The target is the 3-oxoacyl-[acyl-carrier-protein] reductase MabA from Nocardia: MTKPCSTSRSTRTTAAATDWLTLYNTNVASAVRLIHALTPQMREVGWGRVIQIGSAAHPDPLPMRAAYSAAKAALANLTVSLAKELAATGITVNIISPGPVLVDGWWDFARTFAQGHGLGDDVSAATRMLLDGPLANPSDRLVEPAEIASSVAFLASPLGASINGANLRIDGGLVSTVN

The starting design is a 94-residue minibinder: MSIDEALDELAELLAEKSGEKNDEEVVYLASLLIFIASLFNQYKFNKEGGDDFESEIFREILKALLKIFRESIDGVKDEEIRKVAAEFLGKIGQ

The predicted pose of the binder on its target:
């Protein structure tokens, strides 16, 4: 069947089983296929860096994103298992877990949120309301894409050799647990 | 040639060159490419699923990382790596 769903893929608990399988395939199975393709060469060289893209939703899952959060939790678990499997190879395996990221589309979302909460088109007030409520974090800001990219580059470098099996949260402290 | 085919070609080249010289910079580039491929898959998944906001997040992270990757490629002396990487960067930038 090639017909796309008339709605976006659901991430709620009530989502169809096929949506859950699709999220798992995209987040976990695709990562496994890449790992299988590239780690043999890293083993031969004796050096490599496997870095996964996770989410703050795996240690602190949200009720409306159950399928997504579960897939990201599976990926985080795989990260530690693979790091142990690759012991003494010179390969490290880590996962980066971003919080909410500031992109241009944020302002369209913020405008819609403002309109729905009696703030007119005031995107700054809407953003403030979100940061005072559901997105509250100690850094009091949204994550920028460059911050994630820079962290990946560091983990990929030779200086990342002792960072292994780690979850690097880049969420401004949004997640309230240790990990 | 598709983006996925260009990515595979570059990954194979980087793997070959890393084995020949034990060049830390080449292995670094291969490691970045793994993450770039993961980001591209996440972008495609969300784009095809109609989640425009989530796809934009992955696209912007990908763009920022590709800038770092391009700067690293510009410093590589191996002409073959630079040529194949430039073709990949041209494809994925579209």
């Amino acid at each position: 069947m090639t017909k796309p769903c008339s709605t976006s893929r659901s991430t709620r608990t009530t989502a169809a089983a096929t949506d859950w399988l699709t999220l798992y395939n995209t987040n976990v199975a695709s990562a496994v296929r890449l790992i299988h393709a590239l780690t043999p060469q890293m083993r031969e060289v004796g050096w490599g860096r496997v870095i996964q893209i996770g989410s703050a939703a795996h240690p602190d899952p949200l009720p409306m994103r159950a399928a997504y959060s579960a897939a990201k939790a599976a990926l985080a678990n795989l990260t530690v298992s693979l790091a142990k499997e690759l012991a003494a190879t010179g390969i490290t395996v880590n996962i980066i877990s971003p919080g909410p990221v500031l992109v241009d589309g944020w302002w369209d979302f913020a405008r819609t949120f403002a309109q729905g909460h009696g703030l007119g088109d005031d995107v700054s007030a809407a953003t403030r309301m979100l940061l005072d409520g559901p997105l509250a974090n100690p850094s009091d800001r949204l994550v920028e894409p460059a911050e994630i990219a820079s962290s990946v580059a560091f983990l990929a470098s030779p200086l990342g050799a002792s960072i292994n099996g780690a979850n690097l949260r880049i969420d401004g402290g949004l997640v309230s647990t240790v990990n | 040639m598709s983006i996925d085919e260009a990515l595979d070609e570059l990954a194979e080249l980087l793997a070959e060159k890393s084995g020949e010289k034990n060049d830390e910079e080449v292995v670094y580039l291969a490691s970045l490419l793994i993450f770039i491929a993961s980001l591209f898959n996440q972008y495609k998944f969300n784009k095809e699923g109609g989640d425009d906001f989530e796809s934009e997040i992955f696209r912007e992270i990908l763009k920022a990382l590709l800038k770092i990757f391009r700067e690293s490629i510009d410093g590589v002396k191996d002409e073959e790596i630079r040529k194949v990487a430039a073709e990949f960067l041209g494809k994925i930038g579209q």

The site combines helices, strands and loops. The binder's second helix runs past the target's Trp47, Arg49, Ile51 and Ile53, while its third helix meets the target's Val101 to Trp106 and the helix carrying Ala149 and Val152. Every structure and binding outcome here is computed, not measured. Each candidate makes changes to the binder and is compared with the reference, the best design so far.

What do Phe35Val, Glu56Leu and Leu65Phe do to the starting design?

Prediction: The candidate is predicted to bind more weakly. Val35 still reaches the target's Ile51, Ile53 and Val152 but loses Gln52. Leu56 cannot make the hydrogen bonds that glutamate made to the target's backbone at Asp104 and Gly105. Phe65 keeps leucine's partners. Either loss could matter, and the starting design remains the reference.

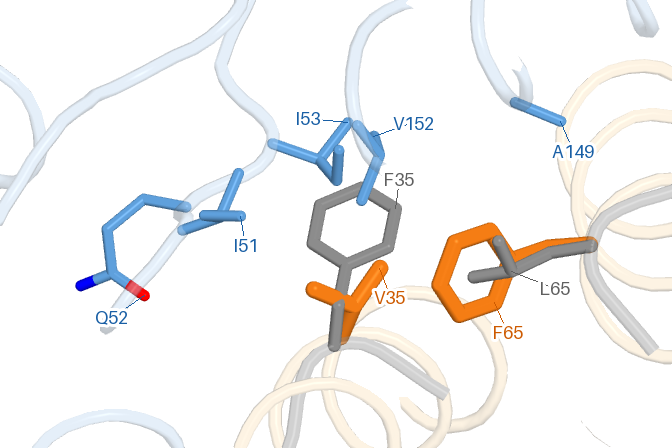
Phe35Val and Leu65Phe near the target's Ile51, Ile53, Ala149 and Val152, with old side chains gray, new ones orange and target residues blue. The close-ups each come from a single predicted structure, whose polar contacts are dashed; the discussion ignores those that don't recur across predictions.

How does the binder respond to Tyr28Phe and Ile61Val?

Prediction: The modelled interface deteriorates. Phe28 still lies against the target's Ala156 and Ser157, and Val61 against its Pro145 and Ile148. Elsewhere, binder Phe45 slips from the target's Thr22 and Leu23 toward Ser30. The changes remove only a hydroxyl and a methyl group, and the contacts offer no clear explanation.

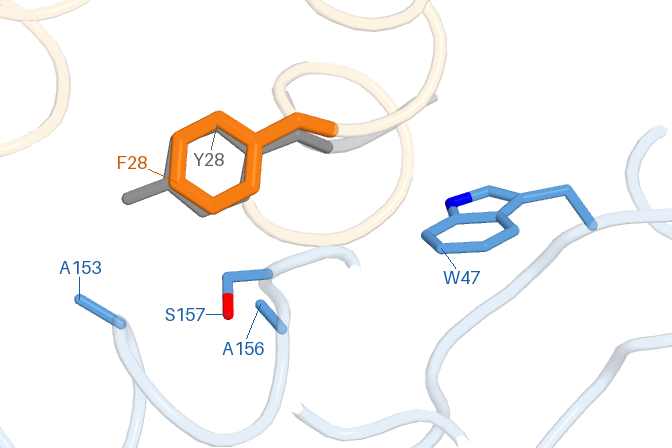
Tyr28Phe beside the target's Trp47, Ala153, Ala156 and Ser157.

What happens with Gln42Arg and Ile61Arg?

Prediction: Predicted binding is sharply reduced, and the binder cannot be placed on the target with confidence. Gln42 only grazed the target, whereas Ile61 sat against its nonpolar Pro145 and Ile148. A long, charged side chain plausibly fits that spot badly, though either arginine could be responsible.

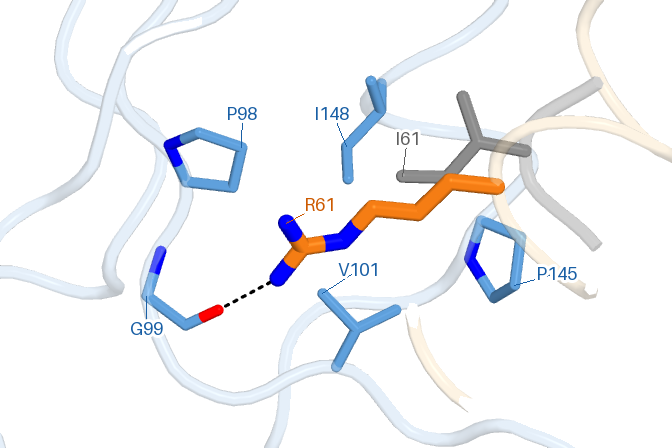
Ile61Arg with the target's Val101, Pro145 and Ile148.

What comes of Glu60Ala together with Ile68Ser?

Prediction: The pair is predicted to weaken binding. Ala60 keeps the target's Pro145 but no longer reaches Val103. Binder Ile68 covered the target's Ala149 and Ala153, and serine finds no lasting partner. Alanines offer a low, nonpolar surface, which a small polar residue probably leaves uncovered.

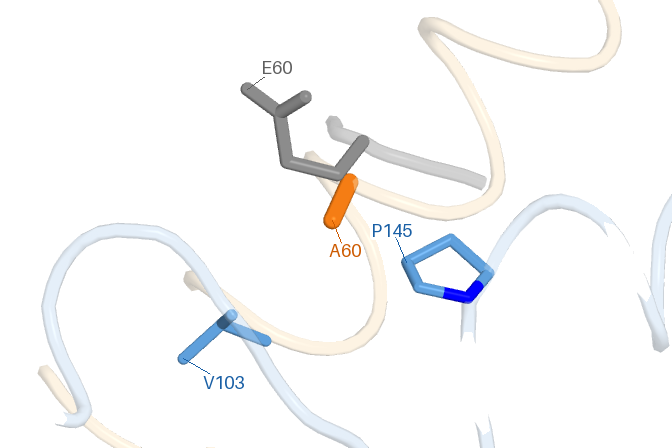
Glu60Ala next to the target's Val103 and Pro145.

How do Ser31Val, Leu32His and Glu56Leu fare?

Prediction: This candidate is predicted to bind much more weakly. Val31 touches the target's Trp47, Arg49 and Ala156, but gives up serine's hydrogen bond to the Arg49 backbone. His32 leaves the target's Ala156 and only brushes Ala153. Leu56 again forfeits the bonds to the target's Asp104 and Gly105. Lost hydrogen bonds and poorer nonpolar contact may add up here.

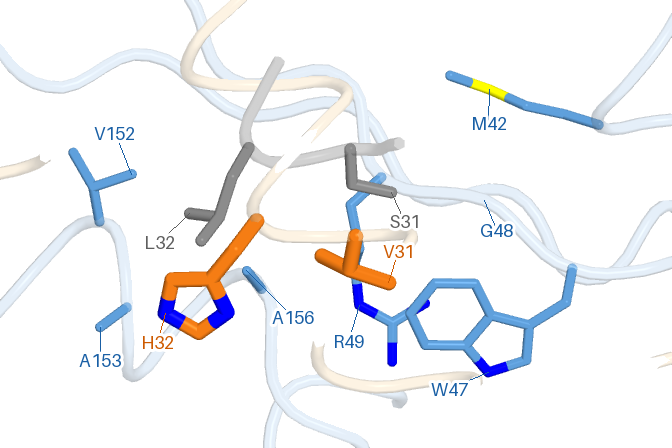
Ser31Val and Leu32His near the target's Trp47, Arg49, Ala153 and Ala156.

What is the effect of Phe35Tyr with Glu48Ile?

Prediction: Predicted binding is reduced. Tyr35 keeps the same target neighbours, Ile51, Gln52, Ile53 and Val152, and Ile48 loses only a glancing contact with the target's Arg9. Those contacts explain little. One possibility is that tyrosine's hydroxyl sits among mostly greasy side chains without a hydrogen-bond partner.

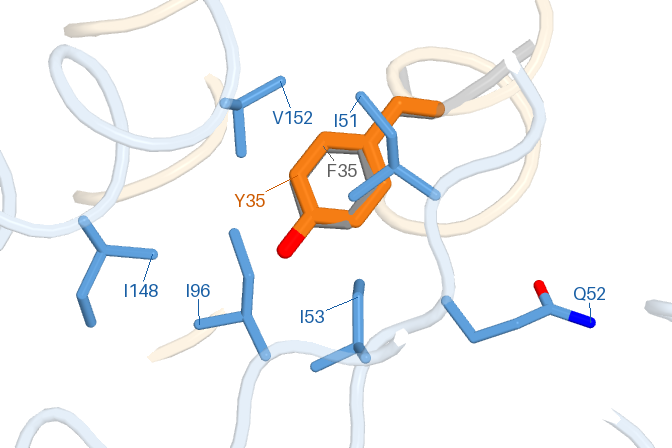
Phe35Tyr among the target's Ile51, Gln52, Ile53 and Val152.

Where do Leu39Met and Glu48Asp take the design?

Prediction: Predicted binding is essentially unchanged, so the reference stays. Met39 settles against the target's Ile53, which leucine only skimmed, and Asp48 has no stable partner. Binder Gln42 gains a hydrogen bond to the target's Ser30, while binder Ser31 loses its bond to the target's Arg49. The gains and losses may simply cancel.

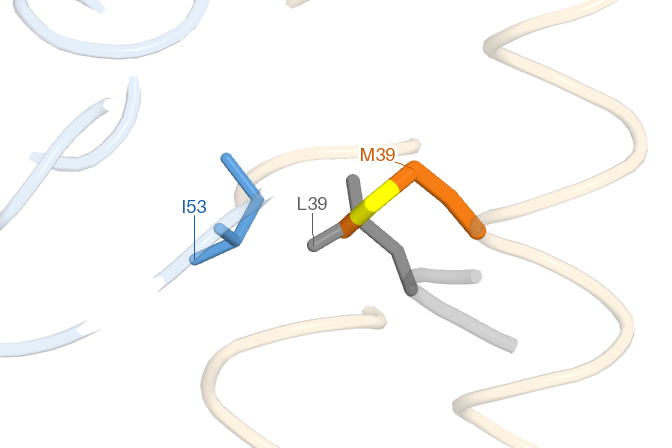
Leu39Met beside the target's Ile53.

What do Val27Lys and Phe45Asp bring?

Prediction: The modelled interface improves, and this candidate becomes the reference. Lys27 keeps valine's contact with the target's Trp47 and adds a hydrogen bond involving the backbone. Asp45 gives up phenylalanine's packing against the target's Arg9, Thr22, Leu23 and Thr26, staying only loosely near Thr26 and Ser30.

Elsewhere, binder Ser31 switches its hydrogen bond from the target's Arg49 to Trp47, and binder Glu54 gains a salt bridge with the target's Lys72. These polar links may outweigh the lost packing, but neither change can be credited alone.

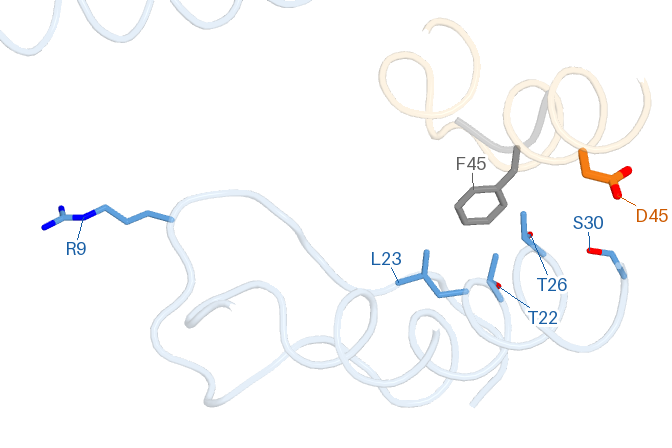
Phe45Asp with the target's Arg9, Thr22, Leu23, Thr26 and Ser30.

How does this reference respond to Tyr28Phe, Glu54Met and Ile68Trp?

Prediction: The set is predicted to weaken binding substantially. Phe28 keeps its neighbours and adds the target's Pro158. Met54 still leans on the target's Tyr68, but loses both the hydrogen bond to it and the salt bridge to Lys72. Binder Trp68 touches the target's Ala153 without Ala149. Lost polar pairing and an oversized ring are both plausible causes.

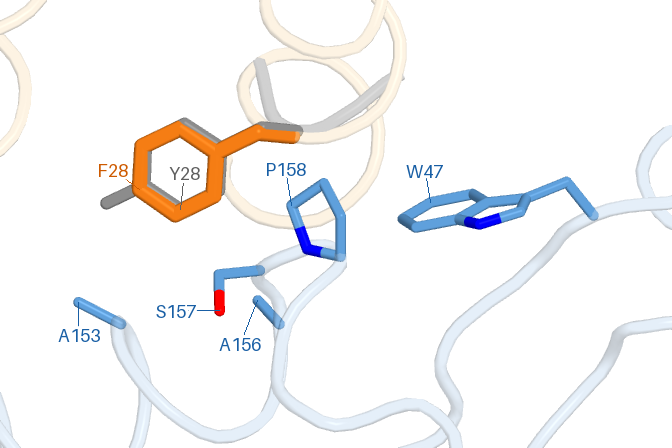
Tyr28Phe near the target's Ala153, Ala156, Ser157 and Pro158.

What follows from Ser18Ala and Asp45Arg?

Prediction: The modelled interface is about as good as before, and neither change is kept. Binder residue 18 just grazes the target's Val45 in either form. Binder Arg45 rests against the target's Ser30, but brings its positive charge close to the target's Arg33. Position 45 appears to tolerate either charge.

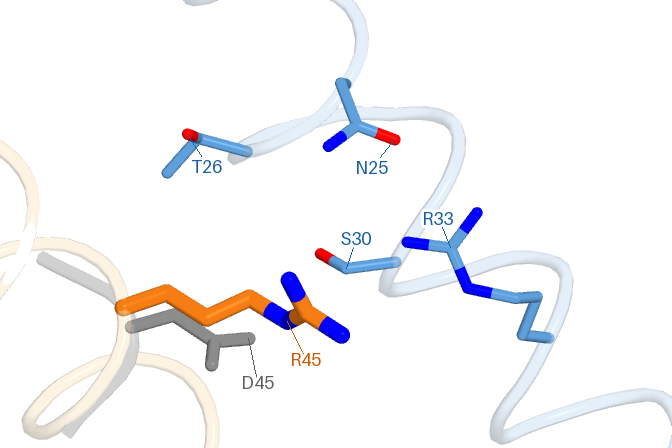
Asp45Arg near the target's Thr26, Ser30 and Arg33.

What about Leu32Ile with Asn41Arg?

Prediction: The candidate is predicted to bind more weakly. Ile32 touches the target's Ala156 as well as Ala153, and binder Arg41 brushes the target's Ser30, where asparagine had no regular partner. These contacts do not account for the decline. Isoleucine branches close to the backbone and may suit this helical position less well than leucine.

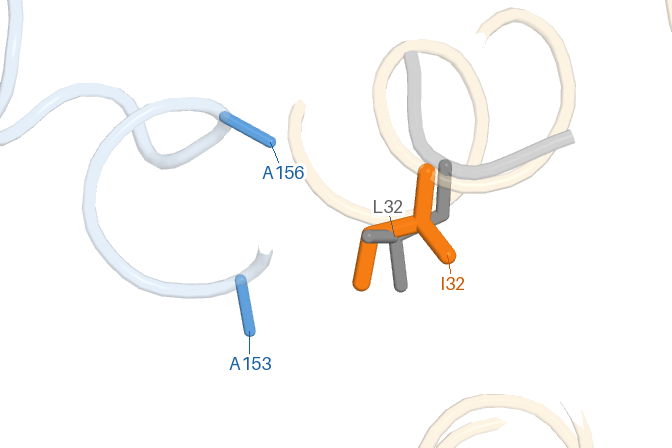
Leu32Ile beside the target's Ala153 and Ala156.

What happens when Gly19Lys, Ala30Phe and Leu65Val are combined?

Prediction: Together they are predicted to strengthen binding, and all three pass into the new reference. Binder positions 19 and 30 previously had no steady hold on the target. Now Lys19 lies against the target's Val45, and Phe30 against its Gln41 and Met42. Val65 keeps leucine's contacts with the target's Ala149 and Val152.

Binder Asp45 also gains a hydrogen bond to the target's Ser30, although the third helix loses some contact with the target's Pro145 and Ala146. Broader coverage of the target helix around Met42 is a likely benefit, though no change is tested alone.

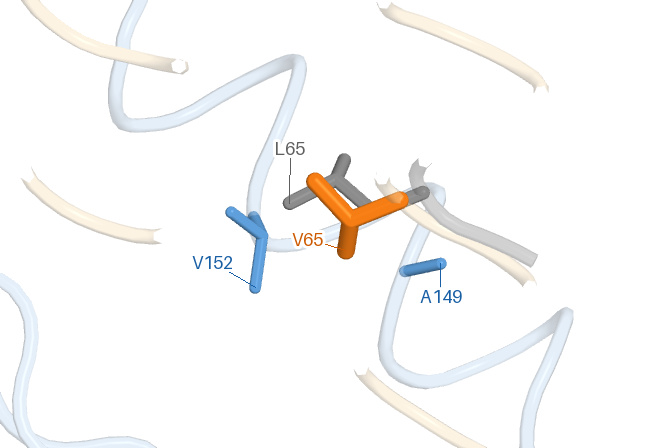
Leu65Val next to the target's Ala149 and Val152.

How do Glu48Arg and Ala85Gly play out?

Prediction: Predicted binding stays much the same, and the reference stands. Neither position consistently touches the target, before or after. Binder Ile34 loses contact with the target's Met42, at no evident cost. A charge reversal away from the interface seems to matter little.

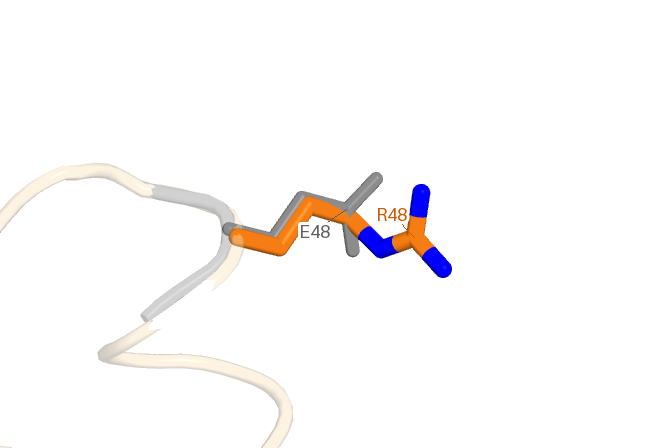
Glu48Arg, with no target residue close enough to be drawn.

What do Asn41Met, Phe53Tyr and Glu56Gln do?

Prediction: They leave predicted binding about level and are not carried forward. Met41 touches the target's Leu34, as asparagine does in this reference. Binder Tyr53 adds a hydrogen bond to the target's Val101 backbone and contact with its Met1 and Trp106. Gln56 removes the like-charge pairing with the target's Asp104 and keeps the bond to Gly105, but loses the bond to Asp104. Unlike leucine, glutamine can still hydrogen bond to this stretch, which may be why it is tolerated.

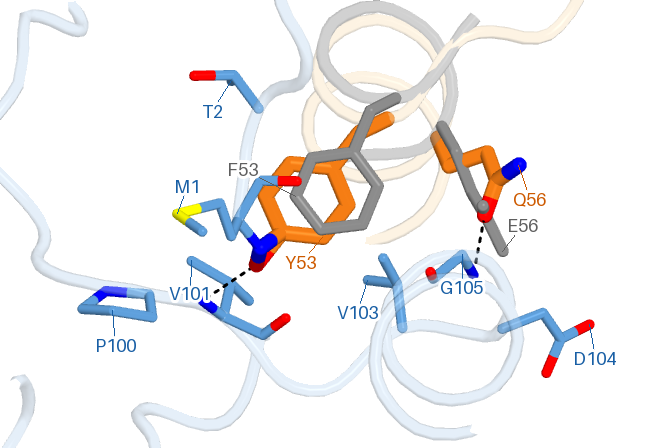
Phe53Tyr and Glu56Gln near the target's Met1, Val101, Val103, Asp104 and Gly105.

What is the result of Lys27Gln, Glu54Thr and Ile68Val?

Prediction: Predicted binding is effectively unchanged, so the reference is retained. The binder shifts its pose. Gln27 hydrogen bonds to the target's Gln41 and Trp47 backbone. Thr54 trades the links to the target's Tyr68 and Lys72 for a hydrogen bond to its Arg65, while still touching Tyr68. Binder Val68 only skims the target's Ala149 and Ala153. New polar contacts may compensate for those lost.

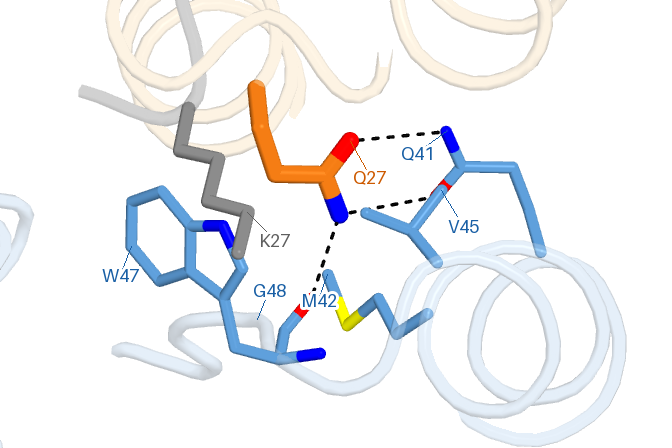
Lys27Gln beside the target's Gln41, Val45 and Trp47.

How do Val65Asp and Ile68Leu affect the interface?

Prediction: The modelled interface deteriorates. Both new side chains touch the target's Ala149, but Asp65 loses its Val152 and Leu68 loses its Ala153. A carboxylate is costly to shield from water against a nonpolar surface, which makes aspartate a likely culprit, though leucine's different shape may contribute.

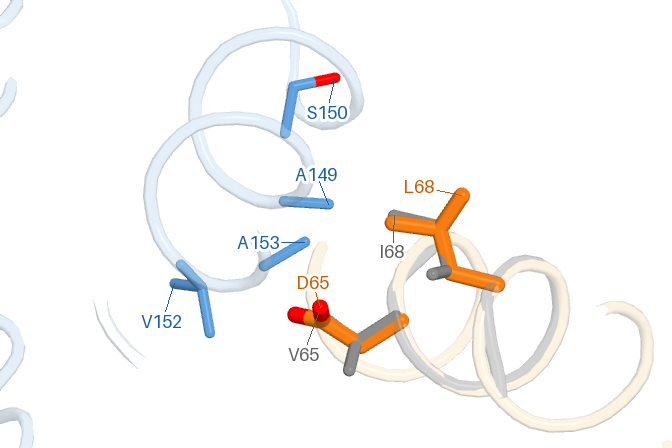
Val65Asp and Ile68Leu facing the target's Ala149, Val152 and Ala153.

What comes of Ala11Gln, Asp51Tyr and Glu60Ile?

Prediction: The candidate is predicted to bind about as tightly as the reference, which stays in place. Gln11 hydrogen bonds to the target's Gln41, and Tyr51 reaches the target's Leu23. Ile60 keeps the target's Pro145 but loses Val103. Binder Arg59 gains a salt bridge with the target's Asp104, while binder Phe53 lets go of the target's Val103 and Gly105. Contact seems to be redistributed with no net benefit.

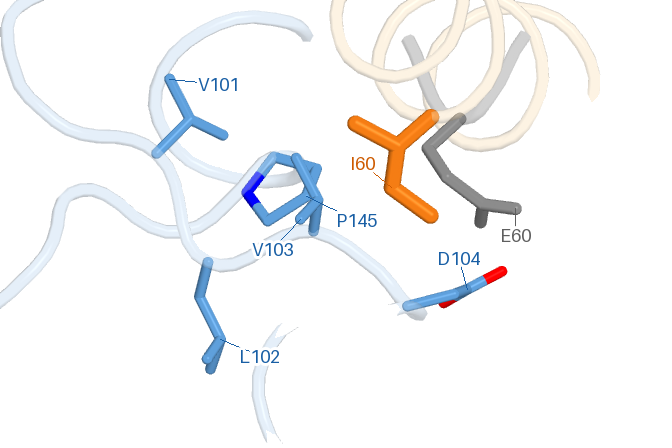
Glu60Ile near the target's Val103, Asp104 and Pro145.

What happens with Ala15Asn, Lys19Met and Leu32Gly?

Prediction: Predicted binding is greatly reduced. Asn15 leaves the target's Gln41 for a hydrogen bond to Glu44 and contact with Val45. Met19 loses the target's Val45 and hardly reaches Glu44. Gly32 has no side chain to cover the target's Ala156, and glycine can also destabilize a helix. Binder Phe30, Asn41 and Asp45 lose contacts too, suggesting a disturbance along the second helix.

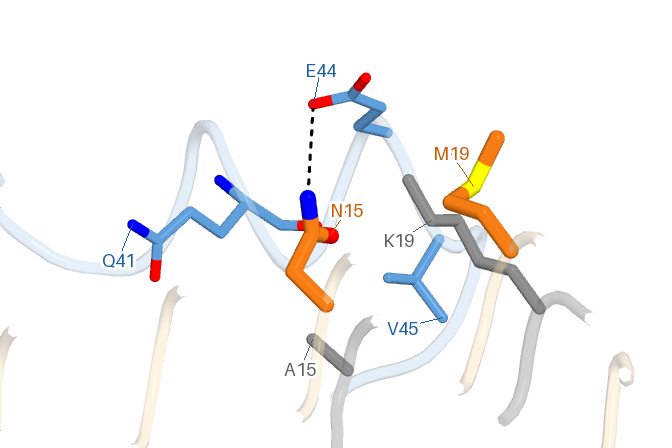
Ala15Asn and Lys19Met near the target's Gln41, Glu44 and Val45.

The best design overall carries Gly19Lys, Val27Lys, Ala30Phe, Phe45Asp and Leu65Val. It has a confidently modelled interface and is predicted to bind much more tightly than the starting design.

Its sequence is: MSIDEALDELAELLAEKSKEKNDEEVKYLFSLLIFIASLFNQYKDNKEGGDDFESEIFREILKAVLKIFRESIDGVKDEEIRKVAAEFLGKIGQ

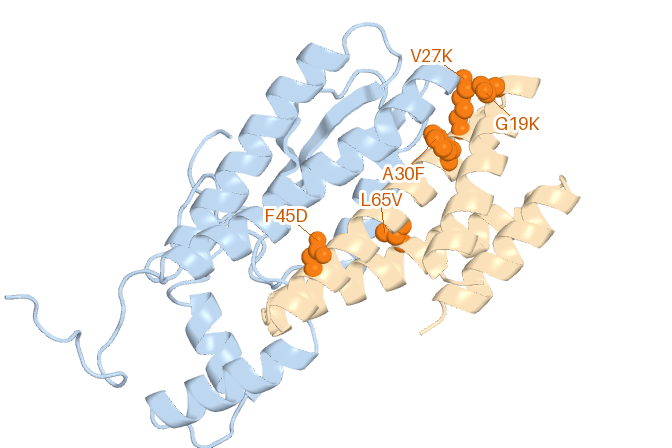
The whole final complex, with the target pale blue, the binder pale orange and side chains that differ from the start as orange spheres.

What does this target want from a binder? Since the changes come in groups, the preferences are inferences. The predictions favor a nonpolar core of well-matched shapes: binder Phe35 against the target's Ile51, Ile53 and Val152, Leu32 against its Ala156, Ile61 against its Ile148, and Val65 and Ile68 along its Ala149, Val152 and Ala153. They also favor keeping binder Tyr28 beside the target's Ser157, and extending coverage with Phe30 at the target's Met42 and Lys19 at its Val45.

Around that core, the predictions favor side chains that can hydrogen bond: lysine or glutamine at binder position 27 by the target's Trp47, serine at 31, glutamate or threonine at 54 by the target's Tyr68, and glutamate or glutamine at 56 by the target's Gly105. Binder position 45 accepts either charge and does not appear to need an aromatic ring.

The predictions argue against charges at binder positions 61 and 65, against replacing Leu32 or Phe35 with the residues tried, against a tiny polar or very bulky residue at 68, and against purely nonpolar side chains at 54 and 56.